# Side-chain changes in a minibinder against the ribonuclease VapC

Target, the bacterial ribonuclease VapC: MSVLLDTHVWVWWLTARSPLPARERDALDALAGRRDLCLSAISLWEAQMLHSKARLEIPLALADWLEQAADERMLTVLPLDTAVVLALESLPRSFHGDPADRLIVATARSRRMPLATHDAAIRRSRAVPLWKA

Starting design, a 92-residue minibinder: RKYSEEEAKELIEEVDEFRKAEPKIKKKFSGPEPSDQYRRFLYFFLEALSYNVELRRALNGPGDDEELEELGKESIKEIKKLLKEMKEIVAQ

Here is the predicted structure of the unmutated complex.
């Protein structure tokens, strides 16, 4: 079963001394080896936004890092397509996530895959099944 | 210092050599058969680069900052492990 990463878990998986527990890092590596990791294209945009605000600390120029961190052998980048946009209609009205969070959750819902996230609001929302390492 | 600054600088340079070599390494594993080897190399390499940033930060800090000293010591340990993994993959 494929798993969708939210933006923070994706970056944490690939950086030193991140808050991501070792058990989760090992499980994500195993999923990557099976070609079961997915990332929303919206996360590529979020990485650019975080970098522009000096909130993304990465060891390469942004373009080089994105090319490697989202390489097709690391994970599958999922597009913003019609199914994702229509899945926005199914989000609970109580879910107040920002536009990127909403699109990431909608992507997970449209593809019926669990979301790997540490975001407390997303986890409390029950809007998407949660990945458990 | 709780670690050798000379050793730290050598490890930083060794990781930097992999950065220069990465396009050739990518080509080595671009054959017609699918392989997990480049993916594993890429994962270890990105982590090594991340620790390189941390190790440079520790080297630039004061020698009496206990948190930075532990960071430098940990970074050296992890970079050695990651370099071993990367070399093993490239040698195949």
């Amino acid at each position: 079963m494929s798993v969708l990463l939210d933006t923070h878990v994706w970056v944490w998986w690939l950086t030193a001394r991140s808050p991501l527990p070792a058990r989760e890092r090992d499980a994500l590596d195993a999923l990557a080896g099976r070609r079961d990791l997915c990332l929303s294209a919206i996360s590529l945009w979020e990485a650019q936004m975080l970098h522009s605000k000096a909130r993304l600390e990465i060891p390469l120029a942004l373009a080089d890092w994105l090319e490697q961190a989202a390489d097709e052998r690391m994970l599958t980048v999922l597009p913003l397509d019609t199914a994702v946009v229509l899945a926005l209609e199914s989000l609970p009205r109580s879910f107040h996530g920002d536009p990127a969070d909403r699109l990431i959750v909608a992507t997970a819902r449209s593809r019926r895959m669990p979301l790997a996230t540490h975001d407390a609001a997303i986890r409390r929302s029950r809007a998407v099944p949660l990945w458990k390492a | 210092r709780k670690y050798s600054e000379e050793e730290a600088k050598e490890l930083i340079e060794e990781v930097d050599e992999f950065r220069k070599a990465e396009p050739k390494i990518k080509k080595k594993f671009s054959g017609p058969e699918p392989s997990d080897q480049y993916r594993r190399f890429l994962y270890f390499f990105l982590e090594a680069l991340s620790y390189n940033v941390e190790l440079r930060r520790a080297l630039n800090g004061p020698g009496d900052d206990e948190e930075l000293e532990e960071l430098g010591k940990e970074s050296i340990k992890e970079i050695k492990k990651l370099l071993k993994e990367m070399k093993e993959i490239v040698a195949q």

The site on VapC combines helices and loops. Nonpolar residues, including Trp13, Leu14, Pro59, Leu60 and Met74, lie among charged ones such as Arg17, Arg25, Asp29, Glu57, Asp71 and Arg73. The binder meets this surface mainly through its second helix, with smaller contributions from the first and third.

Each round changes the binder and compares the variant with the best design so far. All structures and effects described here are computed, by predicting each complex and assessing its interface, and none is measured.

## Round 1

Changing leucine 42 to isoleucine is predicted to be strongly deleterious. In the starting design, this helix 2 leucine rests against target Gln68, Asp71 and Met74, whereas the variant cannot be placed on VapC with confidence. The two side chains are equal in size, so branching next to the backbone may fit poorly here. The starting design is kept.

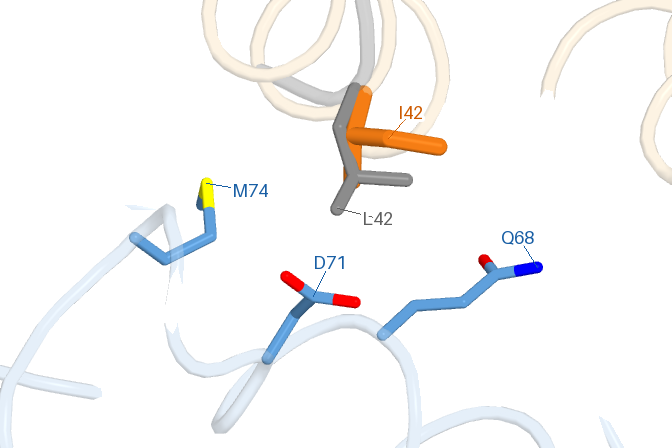
Leucine 42 to isoleucine, laid onto the earlier design's pose, with the old side chain gray, the new one orange, and target Gln68, Asp71 and Met74 blue. Dashes in these pictures mark polar contacts in a single prediction; only those that persist from model to model count as bonds in the text.

## Round 2

Changing arginine 57 to lysine is predicted to improve binding. The arginine, on helix 2, has no stable partner, while the lysine forms a salt bridge with target Glu57. Both are positive, so the new pairing may reflect a difference in reach, though it need not be the source of the gain. The change is carried forward.

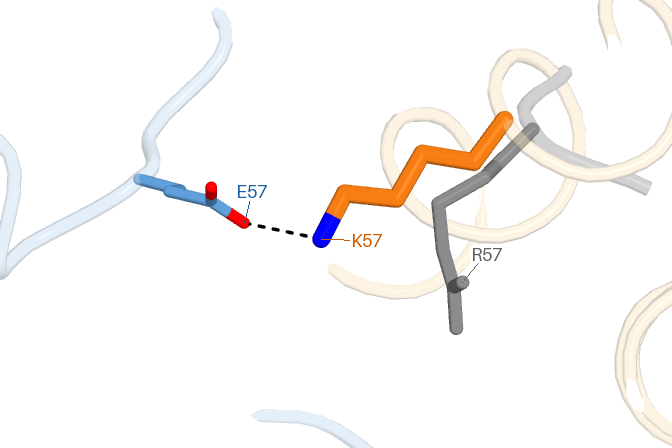
Arginine 57 to lysine, with target Glu57.

## Round 3

Together, arginine 19 to leucine, arginine 39 to tyrosine and leucine 42 to histidine are predicted to impair binding severely. Beforehand, binder Arg19 on helix 1 touches target Leu60, Arg39 on helix 2 pairs with target Asp29, and Leu42 lies against target Met74. The variant has no reliable pose, and the damage cannot be assigned to any one change. All three are discarded.

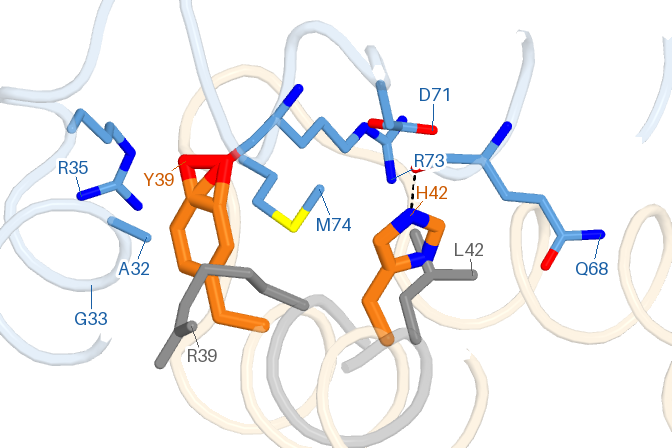
Arginine 39 to tyrosine and leucine 42 to histidine, with target Ala32, Gln68, Asp71, Arg73 and Met74.

## Round 4

With serine 50 changed to arginine, the design is predicted to bind far more weakly. The serine, on helix 2, fits against target Thr15 and Ala16 and hydrogen-bonds to the Ala16 backbone. The arginine instead reaches target Asp29 and the Trp13 backbone, close to the like charge of Arg25, and the binder adopts a different pose. The space beside this target loop is probably too tight for so long a residue, and serine stays.

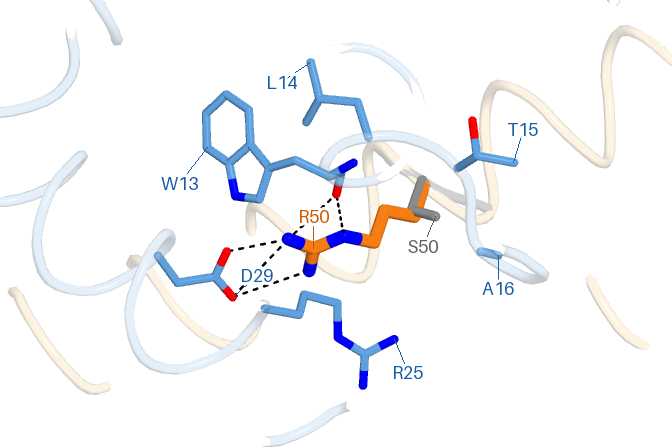
Serine 50 to arginine, with the old binder laid onto the new pose, near target Trp13, Thr15, Ala16, Arg25 and Asp29.

## Round 5

Changing tyrosine 43 to arginine is predicted to be strongly beneficial. The tyrosine, on helix 2, lies against target Trp13 and Leu14. Arginine preserves those contacts, adds target Met74 and forms a salt bridge with Asp29. Its hydrocarbon stem and charged tip appear to suit a nonpolar patch bordered by an acid, outweighing any repulsion from nearby target Arg25. The change is adopted.

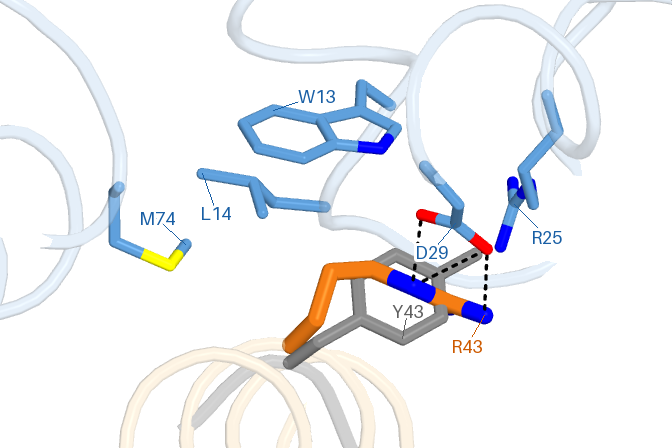
Tyrosine 43 to arginine, with target Trp13, Leu14, Arg25, Asp29 and Met74.

## Round 6

The combination of glutamate 22 to arginine, phenylalanine 45 to serine and glutamate 47 to glutamine is predicted to improve binding. On helix 1, Arg22 settles against target Gln68, which the glutamate only grazes. On helix 2, Ser45 gives up a marginal contact with the same residue, and Gln47 trades a salt bridge to target Arg25 for faint contacts.

Elsewhere, binder Arg39 now holds target Asp29 by both a salt bridge and a hydrogen bond to its backbone, while binder Lys26 loses its bridge to target Asp71. The contributions cannot be separated, and all three changes are carried forward.

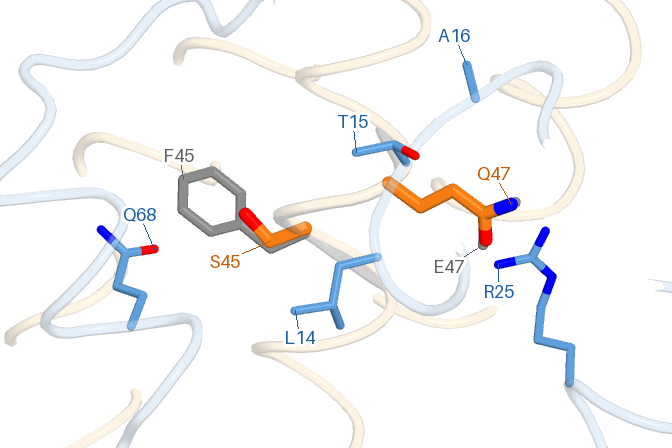
Glutamate 47 to glutamine and phenylalanine 45 to serine, with target Leu14, Thr15, Ala16, Arg25 and Gln68.

## Round 7

Changing leucine 42 to lysine is predicted to impair binding greatly. Lysine gains a hydrogen bond to target Gln68 and a salt bridge to Asp71 but leaves Met74, and binder Arg39 loses its bonds to target Asp29. The new polar contacts seem a poor substitute for the nonpolar fit of leucine, which is retained.

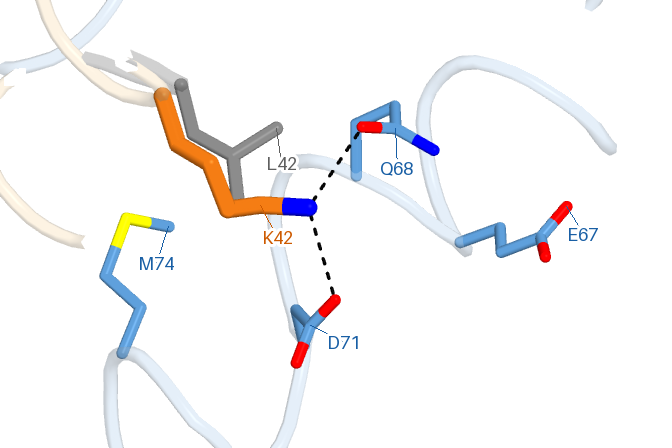
Leucine 42 to lysine, with target Glu67, Gln68, Asp71 and Met74.

## Round 8

A variant carrying lysine 26 to arginine, leucine 49 to valine and serine 50 to glutamate is predicted to bind more weakly. Arg26 forms salt bridges with target Asp71 and Glu72, though it approaches the positive Arg73. Val49 still meets target Pro59 and Leu60, and Glu50 keeps the hydrogen bond to target Ala16. Binder Arg19, Arg39 and Arg43 lose some of their contacts, but no single cause stands out. The set is rejected.

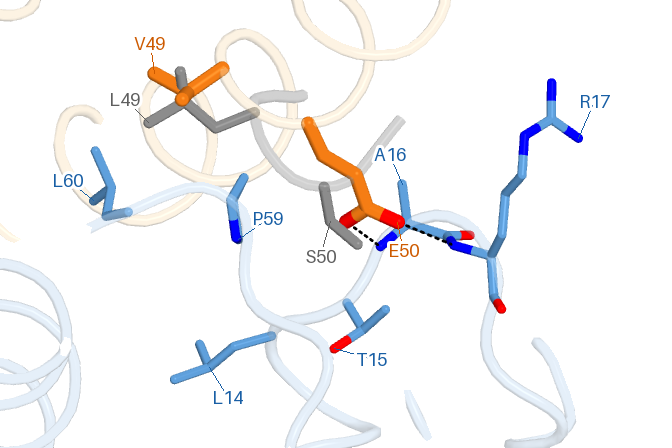
Serine 50 to glutamate and leucine 49 to valine, with target Thr15, Ala16, Pro59 and Leu60.

## Round 9

Changing arginine 43 to aspartate is predicted to be highly deleterious. The short acid loses the packing against target Trp13, Leu14 and Met74, and faces Asp29 with a like charge where arginine forms a salt bridge. Binder Arg39 also loses its bonds to that aspartate. Repulsion and lost packing probably both contribute, and Arg43 stays.

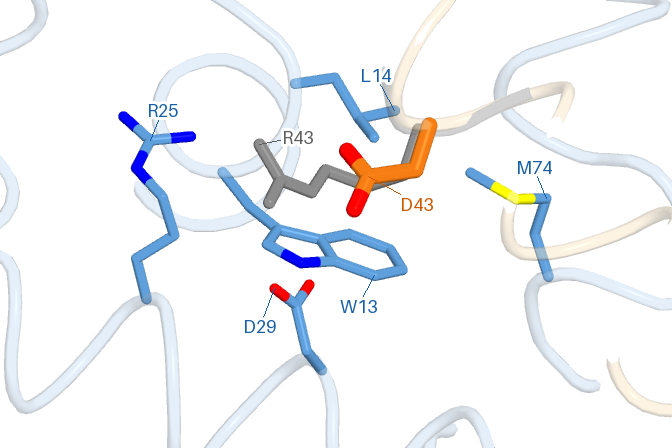
Arginine 43 to aspartate, with target Trp13, Leu14, Arg25, Asp29 and Met74.

## Round 10

Made together, arginine 39 to isoleucine, leucine 42 to isoleucine and serine 50 to tyrosine are predicted to impair binding severely. Ile39 cannot pair with target Asp29, Ile42 no longer reaches target Gln68, and Tyr50 hydrogen-bonds to target Trp65 in place of Ala16. Isoleucine 42 is highly unfavorable alone in round 1 and may account for much of the loss, although the other changes could add to it. None is kept.

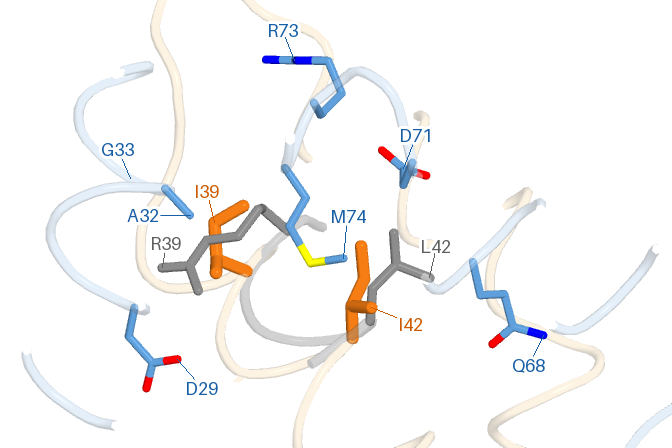
Arginine 39 to isoleucine and leucine 42 to isoleucine, with target Asp29, Ala32, Gln68, Asp71 and Met74.

## Round 11

With tyrosine 38 to arginine, leucine 46 to phenylalanine and lysine 57 to glutamine, all on helix 2, the design is predicted to bind much more weakly. Arg38 pairs with target Asp71 and Glu72 but brings a positive charge against Arg73, the tyrosine's packing partner. Phe46 adds target Trp65 and Met74 to the leucine's contacts, and Gln57 loses the bridge to target Glu57. Binder Arg39 also loses its bonds to target Asp29. Crowding by the ring is one possible cause among several, and the variant is set aside.

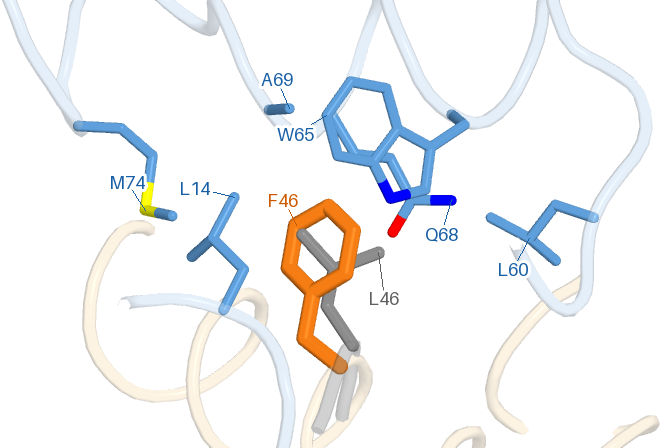
Leucine 46 to phenylalanine, with target Leu14, Trp65, Gln68, Ala69 and Met74.

## Round 12

Changing leucine 49 to arginine is predicted to be deleterious. This helix 2 leucine covers target Pro59 and Leu60. Arginine gains a salt bridge with target Asp64 and a hydrogen bond to Gln68 but abandons Pro59, while binder Arg19 loses touch with target Leu60. This nonpolar stretch of loop appears better served by leucine, which remains.

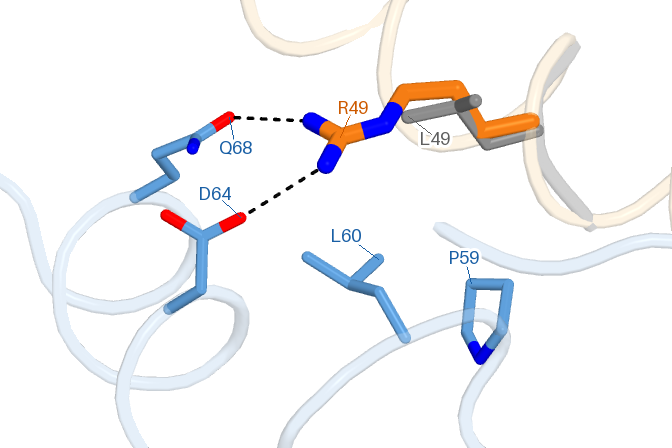
Leucine 49 to arginine, with target Pro59, Leu60, Asp64 and Gln68.

## Round 13

Changing arginine 43 to alanine is predicted to impair binding. Alanine touches only target Trp13, and neither it nor binder Arg39 forms a salt bridge with target Asp29. The penalty is smaller than with aspartate, plausibly because alanine removes favorable contacts without adding repulsion. Arginine is kept.

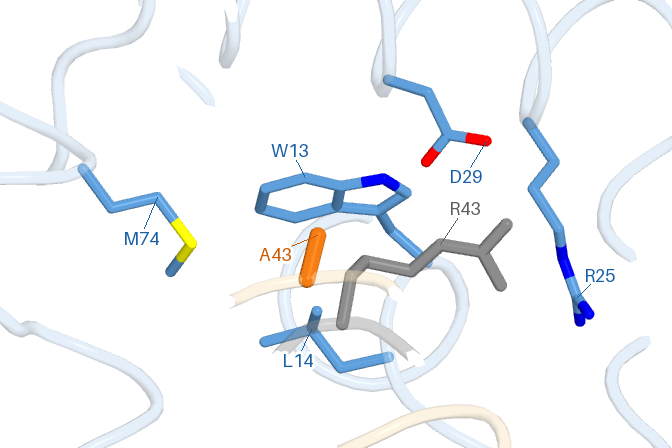
Arginine 43 to alanine, with target Trp13, Leu14, Arg25, Asp29 and Met74.

## Round 14

The set of alanine 21 to serine, serine 30 to aspartate and tyrosine 51 to arginine is predicted to be strongly deleterious. Position 21, on helix 1, has no lasting target contact in either form, and loop position 30 loses a glancing one with target Arg73. On helix 2, Arg51 gives up the tyrosine's packing against target Ala16, and the binder shifts on VapC. The ring may help to seat the helix, but its effect is not isolated. The changes are dropped.

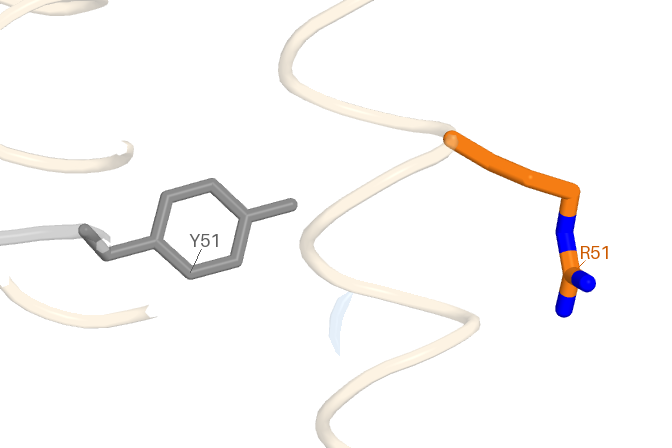
Tyrosine 51 to arginine, with the old binder laid onto the new pose and no target residue near enough to draw.

## Round 15

Changing lysine 57 to threonine is predicted to be neutral. The salt bridge to target Glu57 disappears, but so does the close approach of binder Glu54 to that same acid. The two effects may offset each other, or the bridge may simply contribute little. The best design so far keeps its lysine.

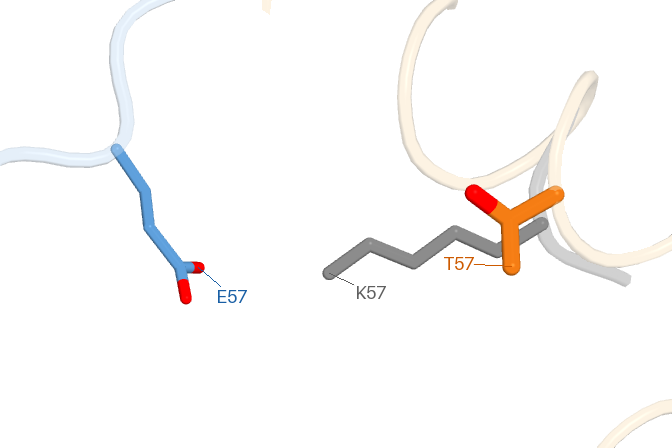
Lysine 57 to threonine, with target Glu57.

## Round 16

Combining lysine 26 to tyrosine, serine 30 to tryptophan and arginine 39 to threonine is predicted to impair binding. Tyr26 leans on target Arg73, and Trp30 finds no consistent partner. Thr39 stays against target Ala32 and Met74 but lacks the arginine's bonds to Asp29. That loss is a plausible cause, though the other changes confound it, and the variant is not retained.

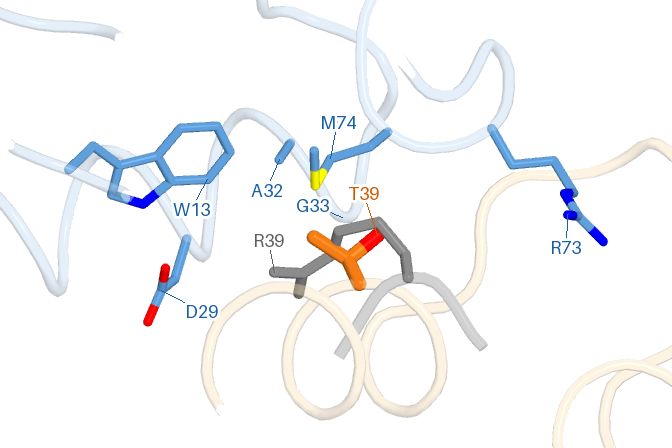
Arginine 39 to threonine, with target Asp29, Ala32, Gly33, Arg73 and Met74.

## Round 17

With arginine 39 changed to phenylalanine, the design is predicted to bind more weakly. The ring covers much the same surface, including target Ala32, Arg73 and Met74, and touches Asp29 without offering a salt bridge or hydrogen bond. This single change suggests that packing cannot replace the polar contacts of Arg39, which stays.

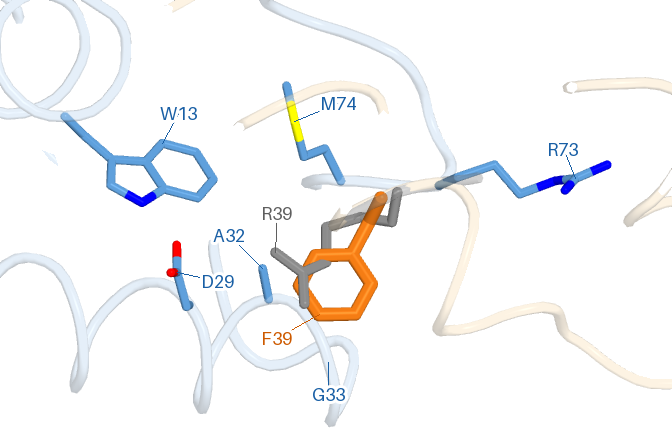
Arginine 39 to phenylalanine, with target Asp29, Ala32, Gly33, Arg73 and Met74.

## Round 18

Together, serine 30 to aspartate, arginine 39 to phenylalanine and tyrosine 51 to phenylalanine are predicted to be deleterious. Asp30 gains a salt bridge with target Arg73, and Phe51 preserves the contact with target Ala16. However, Phe39 again lacks the bonds to target Asp29, and binder Glu74 on helix 3 loses its bridge to target Arg17. The outcome resembles that of Phe39 alone, so the accompanying changes offer no evident rescue. None is adopted.

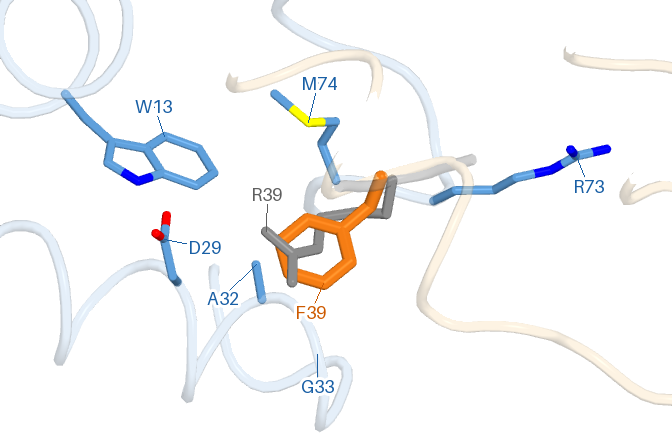
Arginine 39 to phenylalanine, with target Trp13, Asp29, Ala32, Gly33, Arg73 and Met74.

## Round 19

Changing leucine 46 to isoleucine is predicted to impair binding severely. Both residues contact target Leu14, Gln68 and Ala69, so the local contacts do not explain the result. Nearby, binder Arg39 loses its bonds to target Asp29 and binder Arg43 leaves target Leu14, suggesting that the altered shape disturbs how helix 2 sits. Leucine is retained.

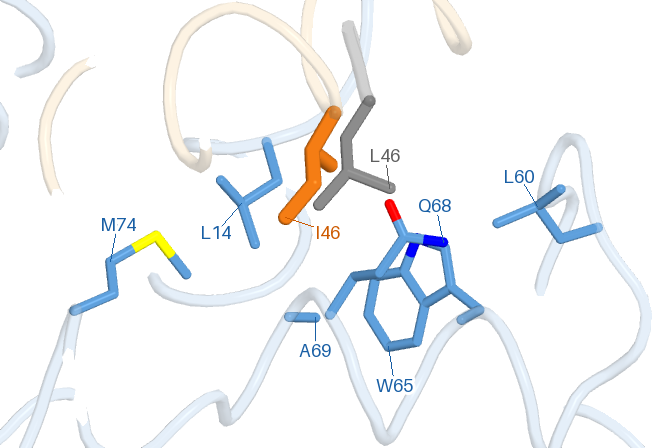
Leucine 46 to isoleucine, with target Leu14, Trp65, Gln68, Ala69 and Met74.

## Final design

The best design overall comes from round 6: RKYSEEEAKELIEEVDEFRKARPKIKKKFSGPEPSDQYRRFLRFSLQALSYNVELRKALNGPGDDEELEELGKESIKEIKKLLKEMKEIVAQ

It carries glutamate 22 to arginine, tyrosine 43 to arginine, phenylalanine 45 to serine, glutamate 47 to glutamine and arginine 57 to lysine. It is predicted to bind far more tightly than the starting design, and its interface is modelled with confidence.

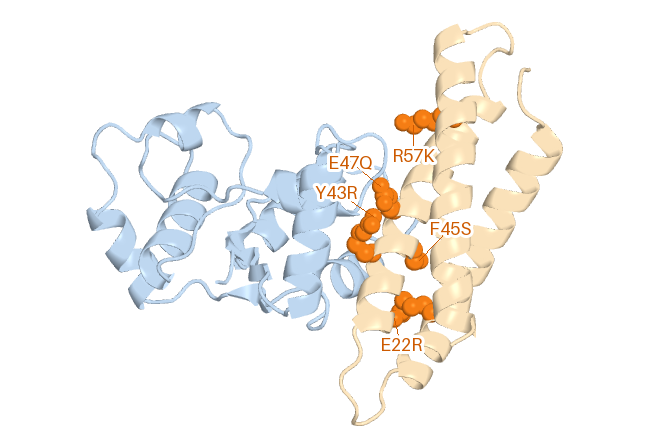
The whole final complex, with VapC pale blue, the binder pale orange and the side chains that differ from the start as orange spheres.

## What VapC wants from a binder

The predictions favor an interface carried by helix 2, with arginines at binder positions 39 and 43. Both pair with target Asp29 while packing against the surrounding surface. Arg43 gives the largest predicted gain of any single change, and tyrosine, alanine and aspartate all do worse there. At position 39, phenylalanine supplies similar packing but still falls short.

Leucine is favored at binder positions 42, 46 and 49, which together cover target Leu14, Pro59, Leu60, Gln68 and Met74. Shape appears to matter as well as hydrophobicity, since even isoleucine is strongly disfavored at 42 and 46. Beside target Thr15 and Ala16, the predictions favor a small hydrogen-bonding serine at position 50 and, less certainly, an aromatic ring at 51. Binder Arg22, Ser45 and Gln47 are supported only as a group, while position 57 accepts lysine or threonine about equally.

The changes to avoid are an acid at binder position 43, a long positive side chain at 42, 49 or 50, and branching next to the backbone at 42 or 46. In these models, a new salt bridge does not make up for disturbing the leucine packing or the arginine pair at target Asp29.